Biochemist: The target is a DUF3791 domain-containing protein from Prevotellaceae: MDKIRYINMCITQFGKAFGMPSDMSFNYLKEHKALDFIDECYAAEHLLSLDDAIHDMLIISRRNGGTI

The starting binder is a nanobody: DVQLVESGGGLVNPGGSLRLSCAASGRTSSADTVGWFRQAPGKEREFVVAIRWNGRTDDAVSLEGRFTISRDNAKNTVYLQINSLRPEDTAVYYCASGEILASNVNFGVEDFDYWGQGTLVTVSS

The predicted pose of the binder on its target:
């Protein structure tokens, strides 16, 4: 799976997991540096289960001001 | 802020077993990893075992599987079962909590944000 498709899947599934539409999920993850994280750490993160990767994005978001 | 309280420490004979508890209260996170560390007299605090939000466990290889961690989410409590106790297991055992990325498999004290006060385990020689 290429990187862009993987990141889009992470955005969509993060929104499903935490109850937000994909556009809100994108904005939340971008604002709290989780998209930067998944882009920079793609090599390791795409080998994890999707649930693990989504949880890592939650952790990064919370470290960068995220409230969920 | 999270408060962690360990209990269950005591004096045991070699070859025995002991179950420690770590009760968490306060503002917990669905992303929390809970770990156990121990500190023997004159030694550095060392990692023992951890359990992640999804139930995945990680243990120190040198302990040869004698330490088993479990979690009761309804009670917000993590348990450490210690089997086949040896005199060298004598230490203060600490519970710790932190939000740890799934890719991090090498746990140090710096990875955990909240710590309990510790519970003493003494194995008679």

Where does it sit?

Structural biologist: On a mostly helical surface. Numbering each chain sequentially, the target offers acidic D51, D52 and D56, then H55, hydrophobic I59 and I60, and basic R62 and R63. The nanobody meets them with A31 in CDR1, W53 in CDR2, and E99, L101 and A102 in CDR3. All structures and binding outcomes here are computed, not measured.

Biochemist: Call the best design so far the template. Before I order the nanobody mutant with S30W and L101M, is it predicted to hurt binding?

Structural biologist: Yes, predicted binding suffers. S30 only grazes the target's H55 and L58, whereas W30 rests against R62. M101 keeps the leucine's contacts with the target's D56, I59 and I60 and adds F37. The contacts don't explain the loss.

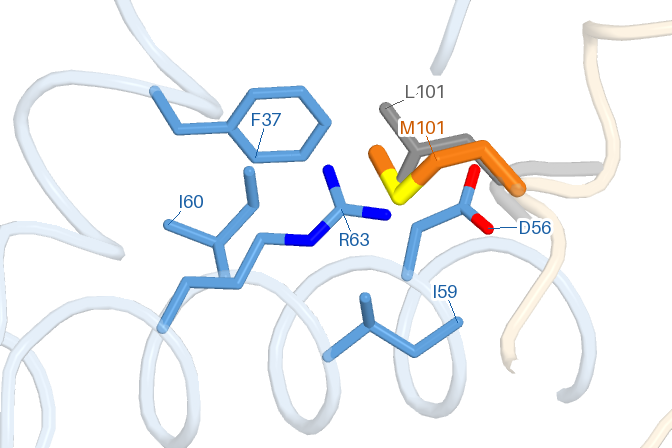
L101M beside target F37, D56, I59, I60 and R63, with the old side chain gray, the new orange and target residues blue. These views use one predicted model apiece and draw its polar contacts as dashes; the discussion ignores those that don't recur across predictions.

Biochemist: Do N54R and L101N give stronger predicted binding than the template?

Structural biologist: No, it weakens sharply, and no reliable pose emerges. N54 only brushes the target's D52, but L101 covers its I59 and I60, which a short, polar asparagine would probably do poorly.

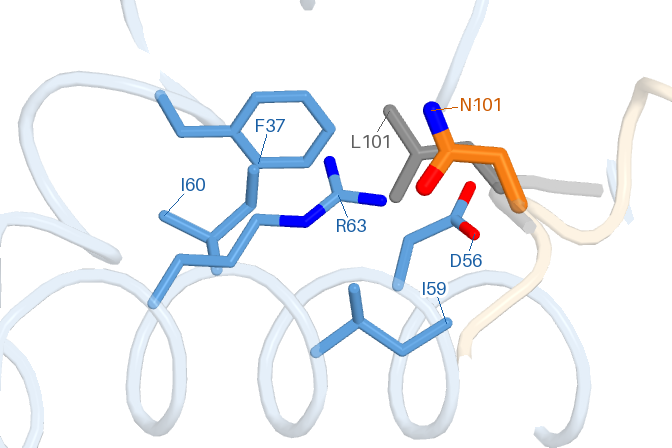
L101N near target F37, D56, I59, I60 and R63.

Biochemist: Is E99R with L101M an improvement or a regression?

Structural biologist: A large predicted regression, with no trustworthy pose. The template's E99 forms a salt bridge with the target's R62 and a backbone hydrogen bond to R63. Arginine would plausibly replace that attraction with repulsion.

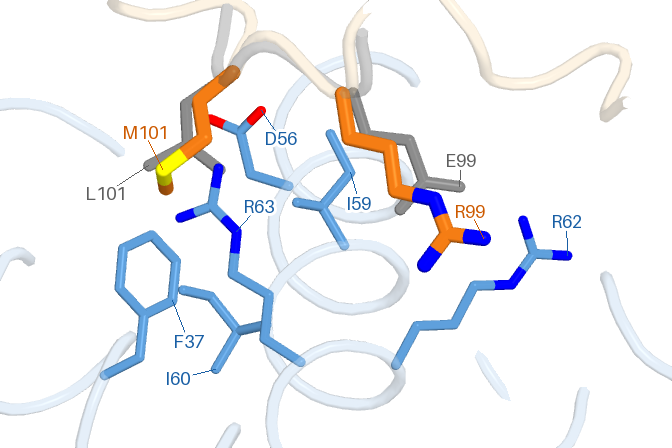
E99R and L101M near target I59, I60, R62 and R63.

Biochemist: Give me a call on E99Q with L101Y: keep, cut, or indifferent?

Structural biologist: Cut; predicted binding is far worse and the placement uncertain. Glutamine lacks the charge that pairs with the target's R62, and tyrosine may be too bulky for the leucine's spot.

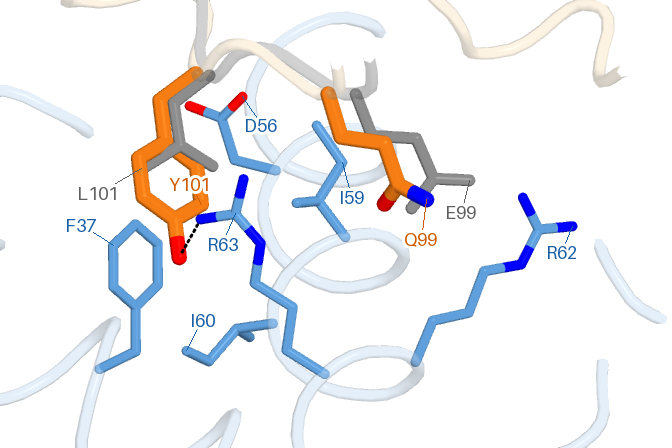
E99Q and L101Y near target I59, I60, R62 and R63.

Biochemist: Would W53V with E99W hurt binding?

Structural biologist: Yes, badly, the prediction says. W53 lies against the target's D51 and H55, while valine hardly reaches H55. W99 still contacts I59, R62 and R63 but cannot form the salt bridge. New hydrogen bonds, from nanobody D32 to target H55 and nanobody S103 to target E45, apparently don't compensate.

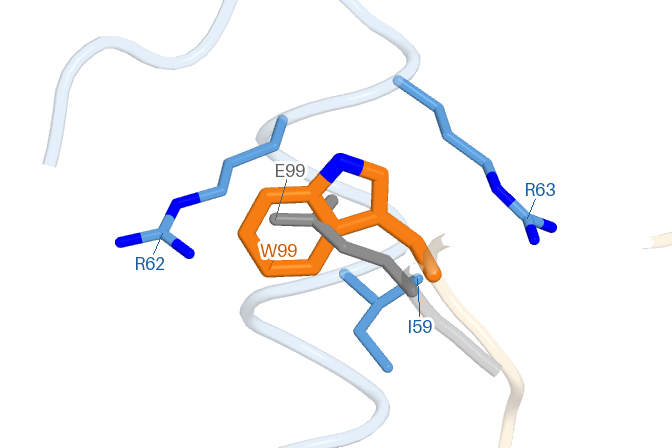
E99W beside target I59, R62 and R63.

Biochemist: Do L101K and A102K strengthen binding?

Structural biologist: No, predicted binding collapses, leaving no dependable pose. Lysines might seem suited to the target's D52 and D56, but L101 also covers hydrophobic residues, and A102 sits close, its backbone bonded to D56. Long, charged side chains probably fit poorly there.

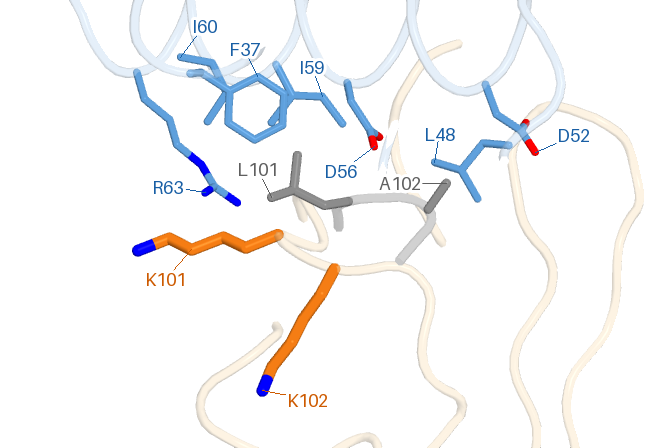
L101K and A102K, overlaid on the template's pose, near target D52, D56, I59 and I60.

Biochemist: Are A31G, W53Y and D111G together an improvement or a regression?

Structural biologist: A predicted improvement, so all three enter the template. Y53 keeps a ring against the target's H55 and adds hydrogen bonds to D52 and the backbone of D51 and D52, a good use for a hydroxyl. Nanobody position 31 trades contact with I59 for a backbone bond to H55, and its S103 bonds to the target's E45. Position 111 has no steady contact either way. I can't divide the credit.

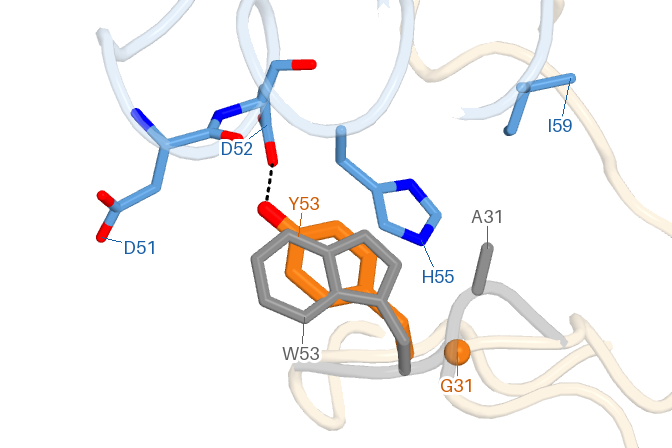
W53Y and A31G beside target D51, D52, H55 and I59.

Biochemist: Your call on Y53K with I100Y?

Structural biologist: Cut; predicted binding drops steeply, without a credible pose. Lysine complements the target's nearby acids, but likely can't replace Y53's ring and hydrogen bonds. I100 only skims the target's I59, so its part is unclear.

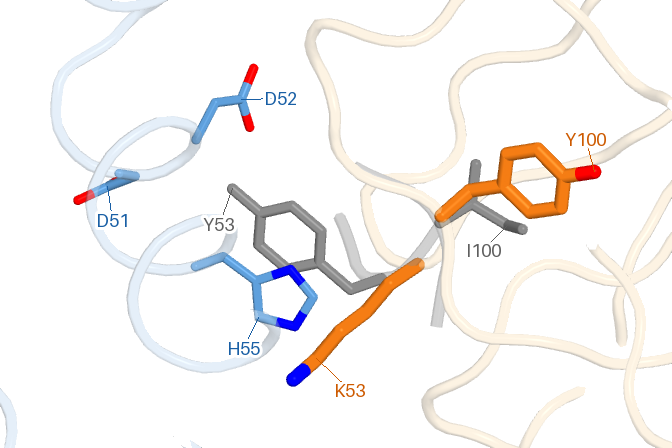
Y53K and I100Y, with target D51, D52 and H55.

Biochemist: Before I order G31T with F107Y, does it hurt binding?

Structural biologist: No, it's predicted to help, and this becomes the template. T31 keeps the backbone bond to the target's H55, packs against that residue and hydrogen-bonds to R62, as a small hydroxyl-bearing side chain can. Position 107 makes no lasting contact before or after. The nanobody's S103 gains bonds to the target's D56 and packing against E45, while its L101 loses a contact with F37. Either substitution could contribute.

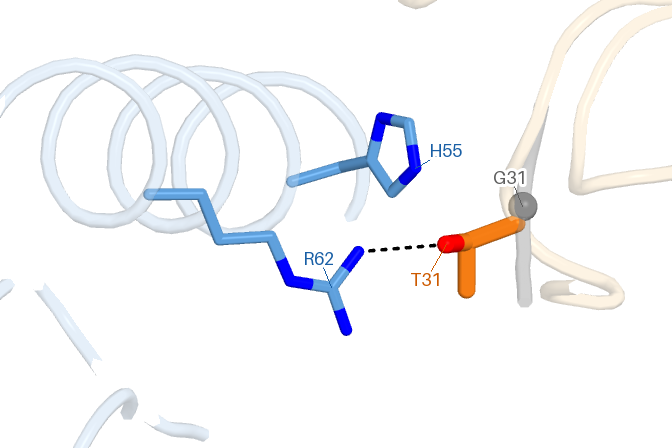
G31T beside target H55 and R62.

Biochemist: Does Y53L with L101F bind more strongly?

Structural biologist: No, much more weakly in the prediction, and the pose shifts. L53 loses the tyrosine's hold, and F101 retains only the target's D56, leaving I59 and I60. The nanobody's E99 switches its salt bridge from R62 to R63.

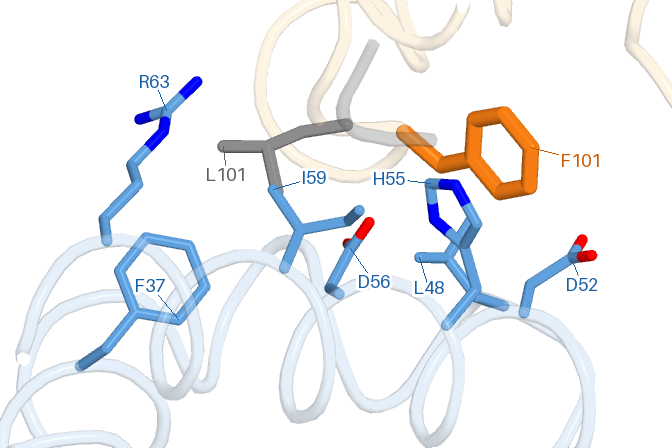
L101F among target residues including F37, D56 and I59.

Biochemist: And E99K with L101F, improvement or regression?

Structural biologist: A large predicted regression. F101 keeps the leucine's contacts this time and adds the target's F37 and R63. But K99 loses the salt bridge and backbone bond and puts a positive charge beside R62, which likely outweighs the extra packing.

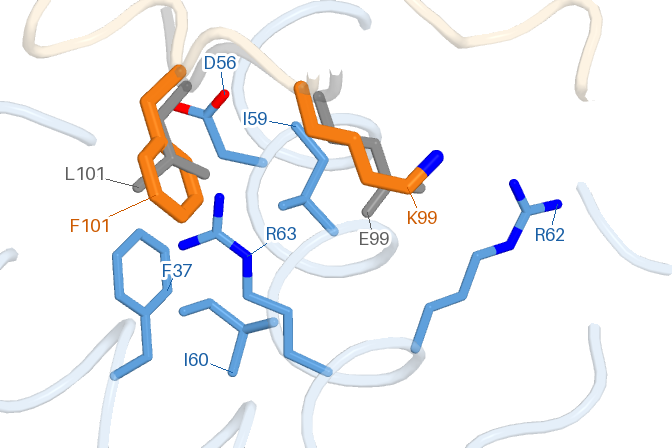
E99K and L101F beside target F37, I59, I60, R62 and R63.

Biochemist: Keep, cut or indifferent on T31A, R56Y and A102L?

Structural biologist: Cut; predicted binding is much worse. A31 touches the target's I59 but gives up the bonds to H55 and R62. L102, though larger, loses the alanine's contact with the target's L48, and the nanobody's Y53 loses its bond to D52's backbone. Nanobody position 56 has no stable contact either way, so I suspect the other two substitutions.

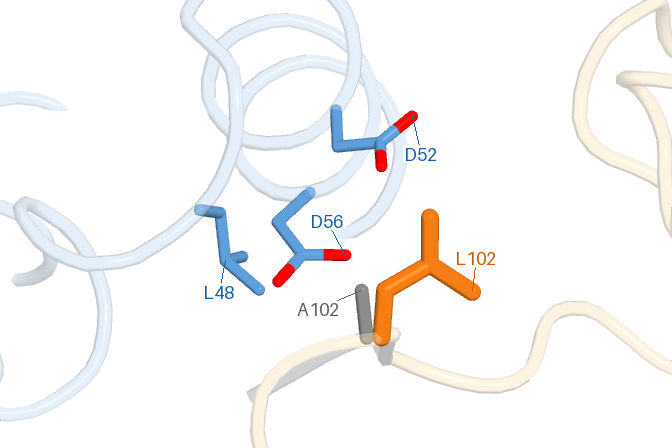
A102L beside target L48, D52 and D56.

Biochemist: Would N54S with E99D hurt binding?

Structural biologist: Yes, predicted binding suffers greatly. The shorter D99 keeps the salt bridge to the target's R62 but loses the backbone bond to R63. S54 gains packing against D51 and D52 and a bond to D52, yet the nanobody's Y53 loses its hydrogen bonds to both. Preserving the charge isn't enough in this pair.

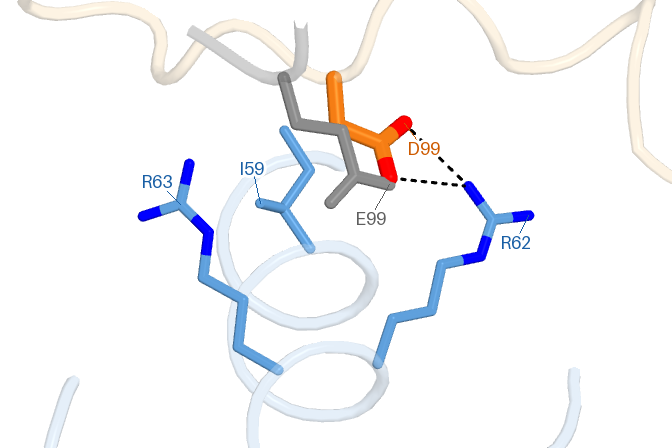
E99D beside target I59, R62 and R63.

Biochemist: Do R56V and I100M bring stronger binding?

Structural biologist: No, predicted binding about matches the template, which stays. Nanobody position 56 remains uninvolved, and methionine, like isoleucine, just grazes the target's D56 and I59. The nanobody's S103 loses packing on E45 and a bond to D56, at no evident net cost.

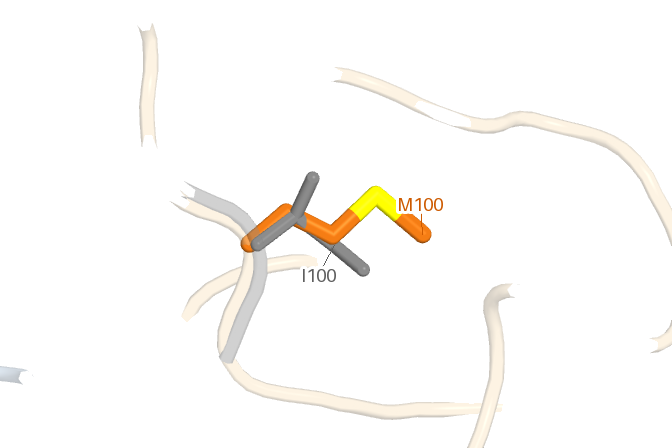
I100M, with no target residue close enough to be drawn.

Biochemist: Is S29L with R56S an improvement or a regression?

Structural biologist: A predicted improvement, and both carry forward. S29 only brushes the target's R62, and neither L29 nor S56 makes steady contact. The nanobody's S103 even loses its packing against E45, so the contacts leave this gain unexplained.

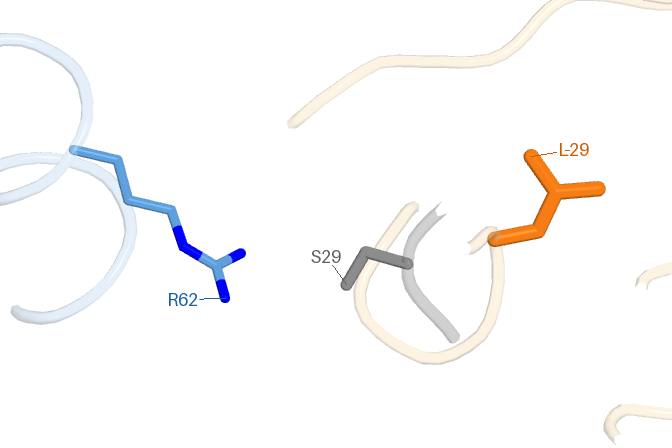
S29L with target R62.

Biochemist: What's the call on Y53F with N54D?

Structural biologist: Cut; predicted binding falls a long way. F53 still packs against the target's D52 and H55 and adds D51, but without the hydroxyl it loses the hydrogen bonds. D54 places an acid beside the target's D52. Both plausibly cost something.

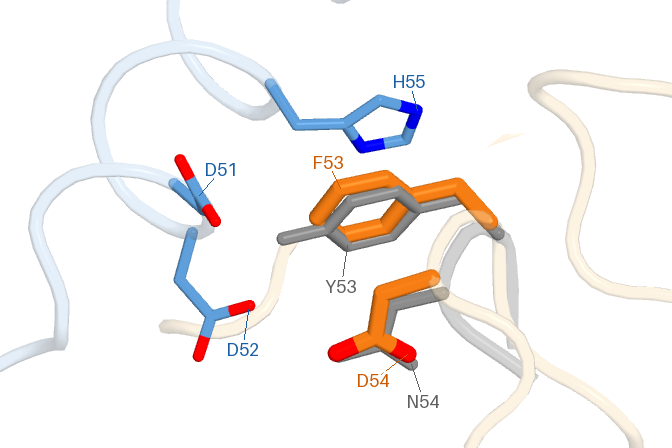
Y53F and N54D beside target D51, D52 and H55.

Biochemist: Before ordering E99P with I100W, should I expect harm?

Structural biologist: Yes, a severe predicted loss, with no settled pose. Proline can't pair with the target's R62 and may distort CDR3, while tryptophan adds bulk where isoleucine scarcely makes contact.

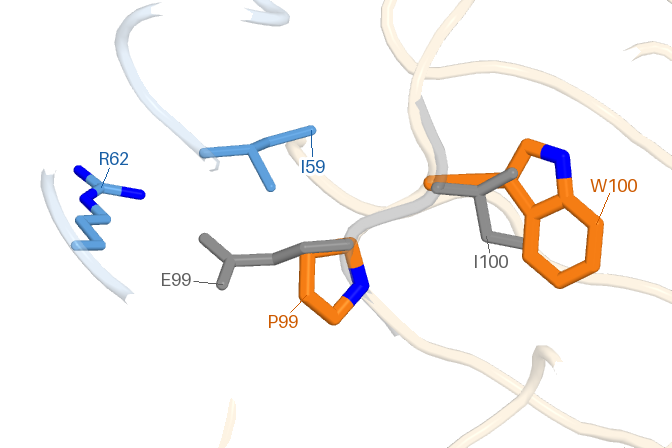
E99P and I100W near target I59 and R62.

Biochemist: Does L101F with S103G strengthen binding?

Structural biologist: No, predicted binding is far weaker, and no convincing pose appears. Glycine removes the hydroxyl with which S103 bonds to the target's E45 and D56. It may also loosen the loop just as phenylalanine asks for more room.

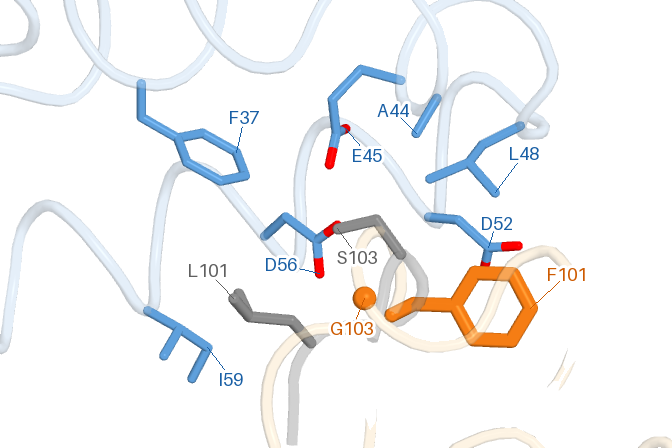
L101F and S103G near target F37, E45, D56 and I59.

Biochemist: T31R, L101M and S103D: improvement or regression?

Structural biologist: A large predicted regression, with a shifted pose. R31 loses the threonine's bonds and brings like charge near the target's R62. D103 loses the serine's, probably repelled by E45 and D56. M101 slides from I59 and I60 toward D52, the nanobody's A102 leaves L48 and D52, and its E99 swaps R62 for R63.

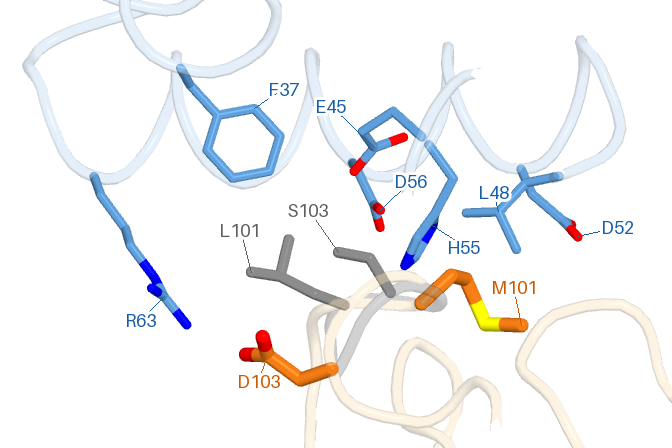
L101M and S103D among target residues including E45, D52 and D56.

Biochemist: Which design comes out best overall?

Structural biologist: The one carrying S29L, A31T, W53Y, R56S, F107Y and D111G. It has a confidently modelled interface and is predicted to bind far better than the start: DVQLVESGGGLVNPGGSLRLSCAASGRTLSTDTVGWFRQAPGKEREFVVAIRYNGSTDDAVSLEGRFTISRDNAKNTVYLQINSLRPEDTAVYYCASGEILASNVNYGVEGFDYWGQGTLVTVSS

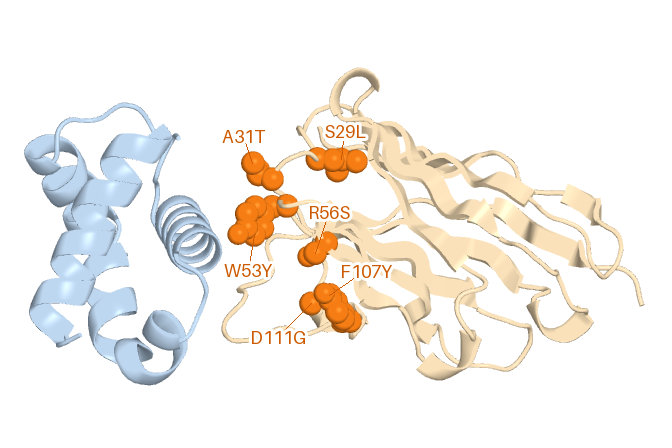
The final complex, target pale blue and nanobody pale orange, with side chains that differ from the start as orange spheres.

Biochemist: So what does this target want from a binder?

Structural biologist: The substitutions come in groups, so individual roles are inferred. In CDR3, the predictions favor glutamate at 99 against the target's R62, leucine at 101 over its I59 and I60, a small alanine at 102 beside its L48 and D52, and serine at 103 bonding to its E45 and D56.

In the other loops, they favor threonine at 31 for the target's H55 and R62, and tyrosine at 53, its ring against H55 and its hydroxyl available to D51 and D52. The nanobody's unchanged R52 also forms a salt bridge with the target's D52.

They disfavor positive charge facing the target's R62, acids beside its E45, D52 or D56, polar or aromatic replacements for the nanobody's L101, and loss of the hydroxyls at 31, 53 and 103. Even conservative swaps at 99 and 101 appear only in mutants with weaker predicted binding.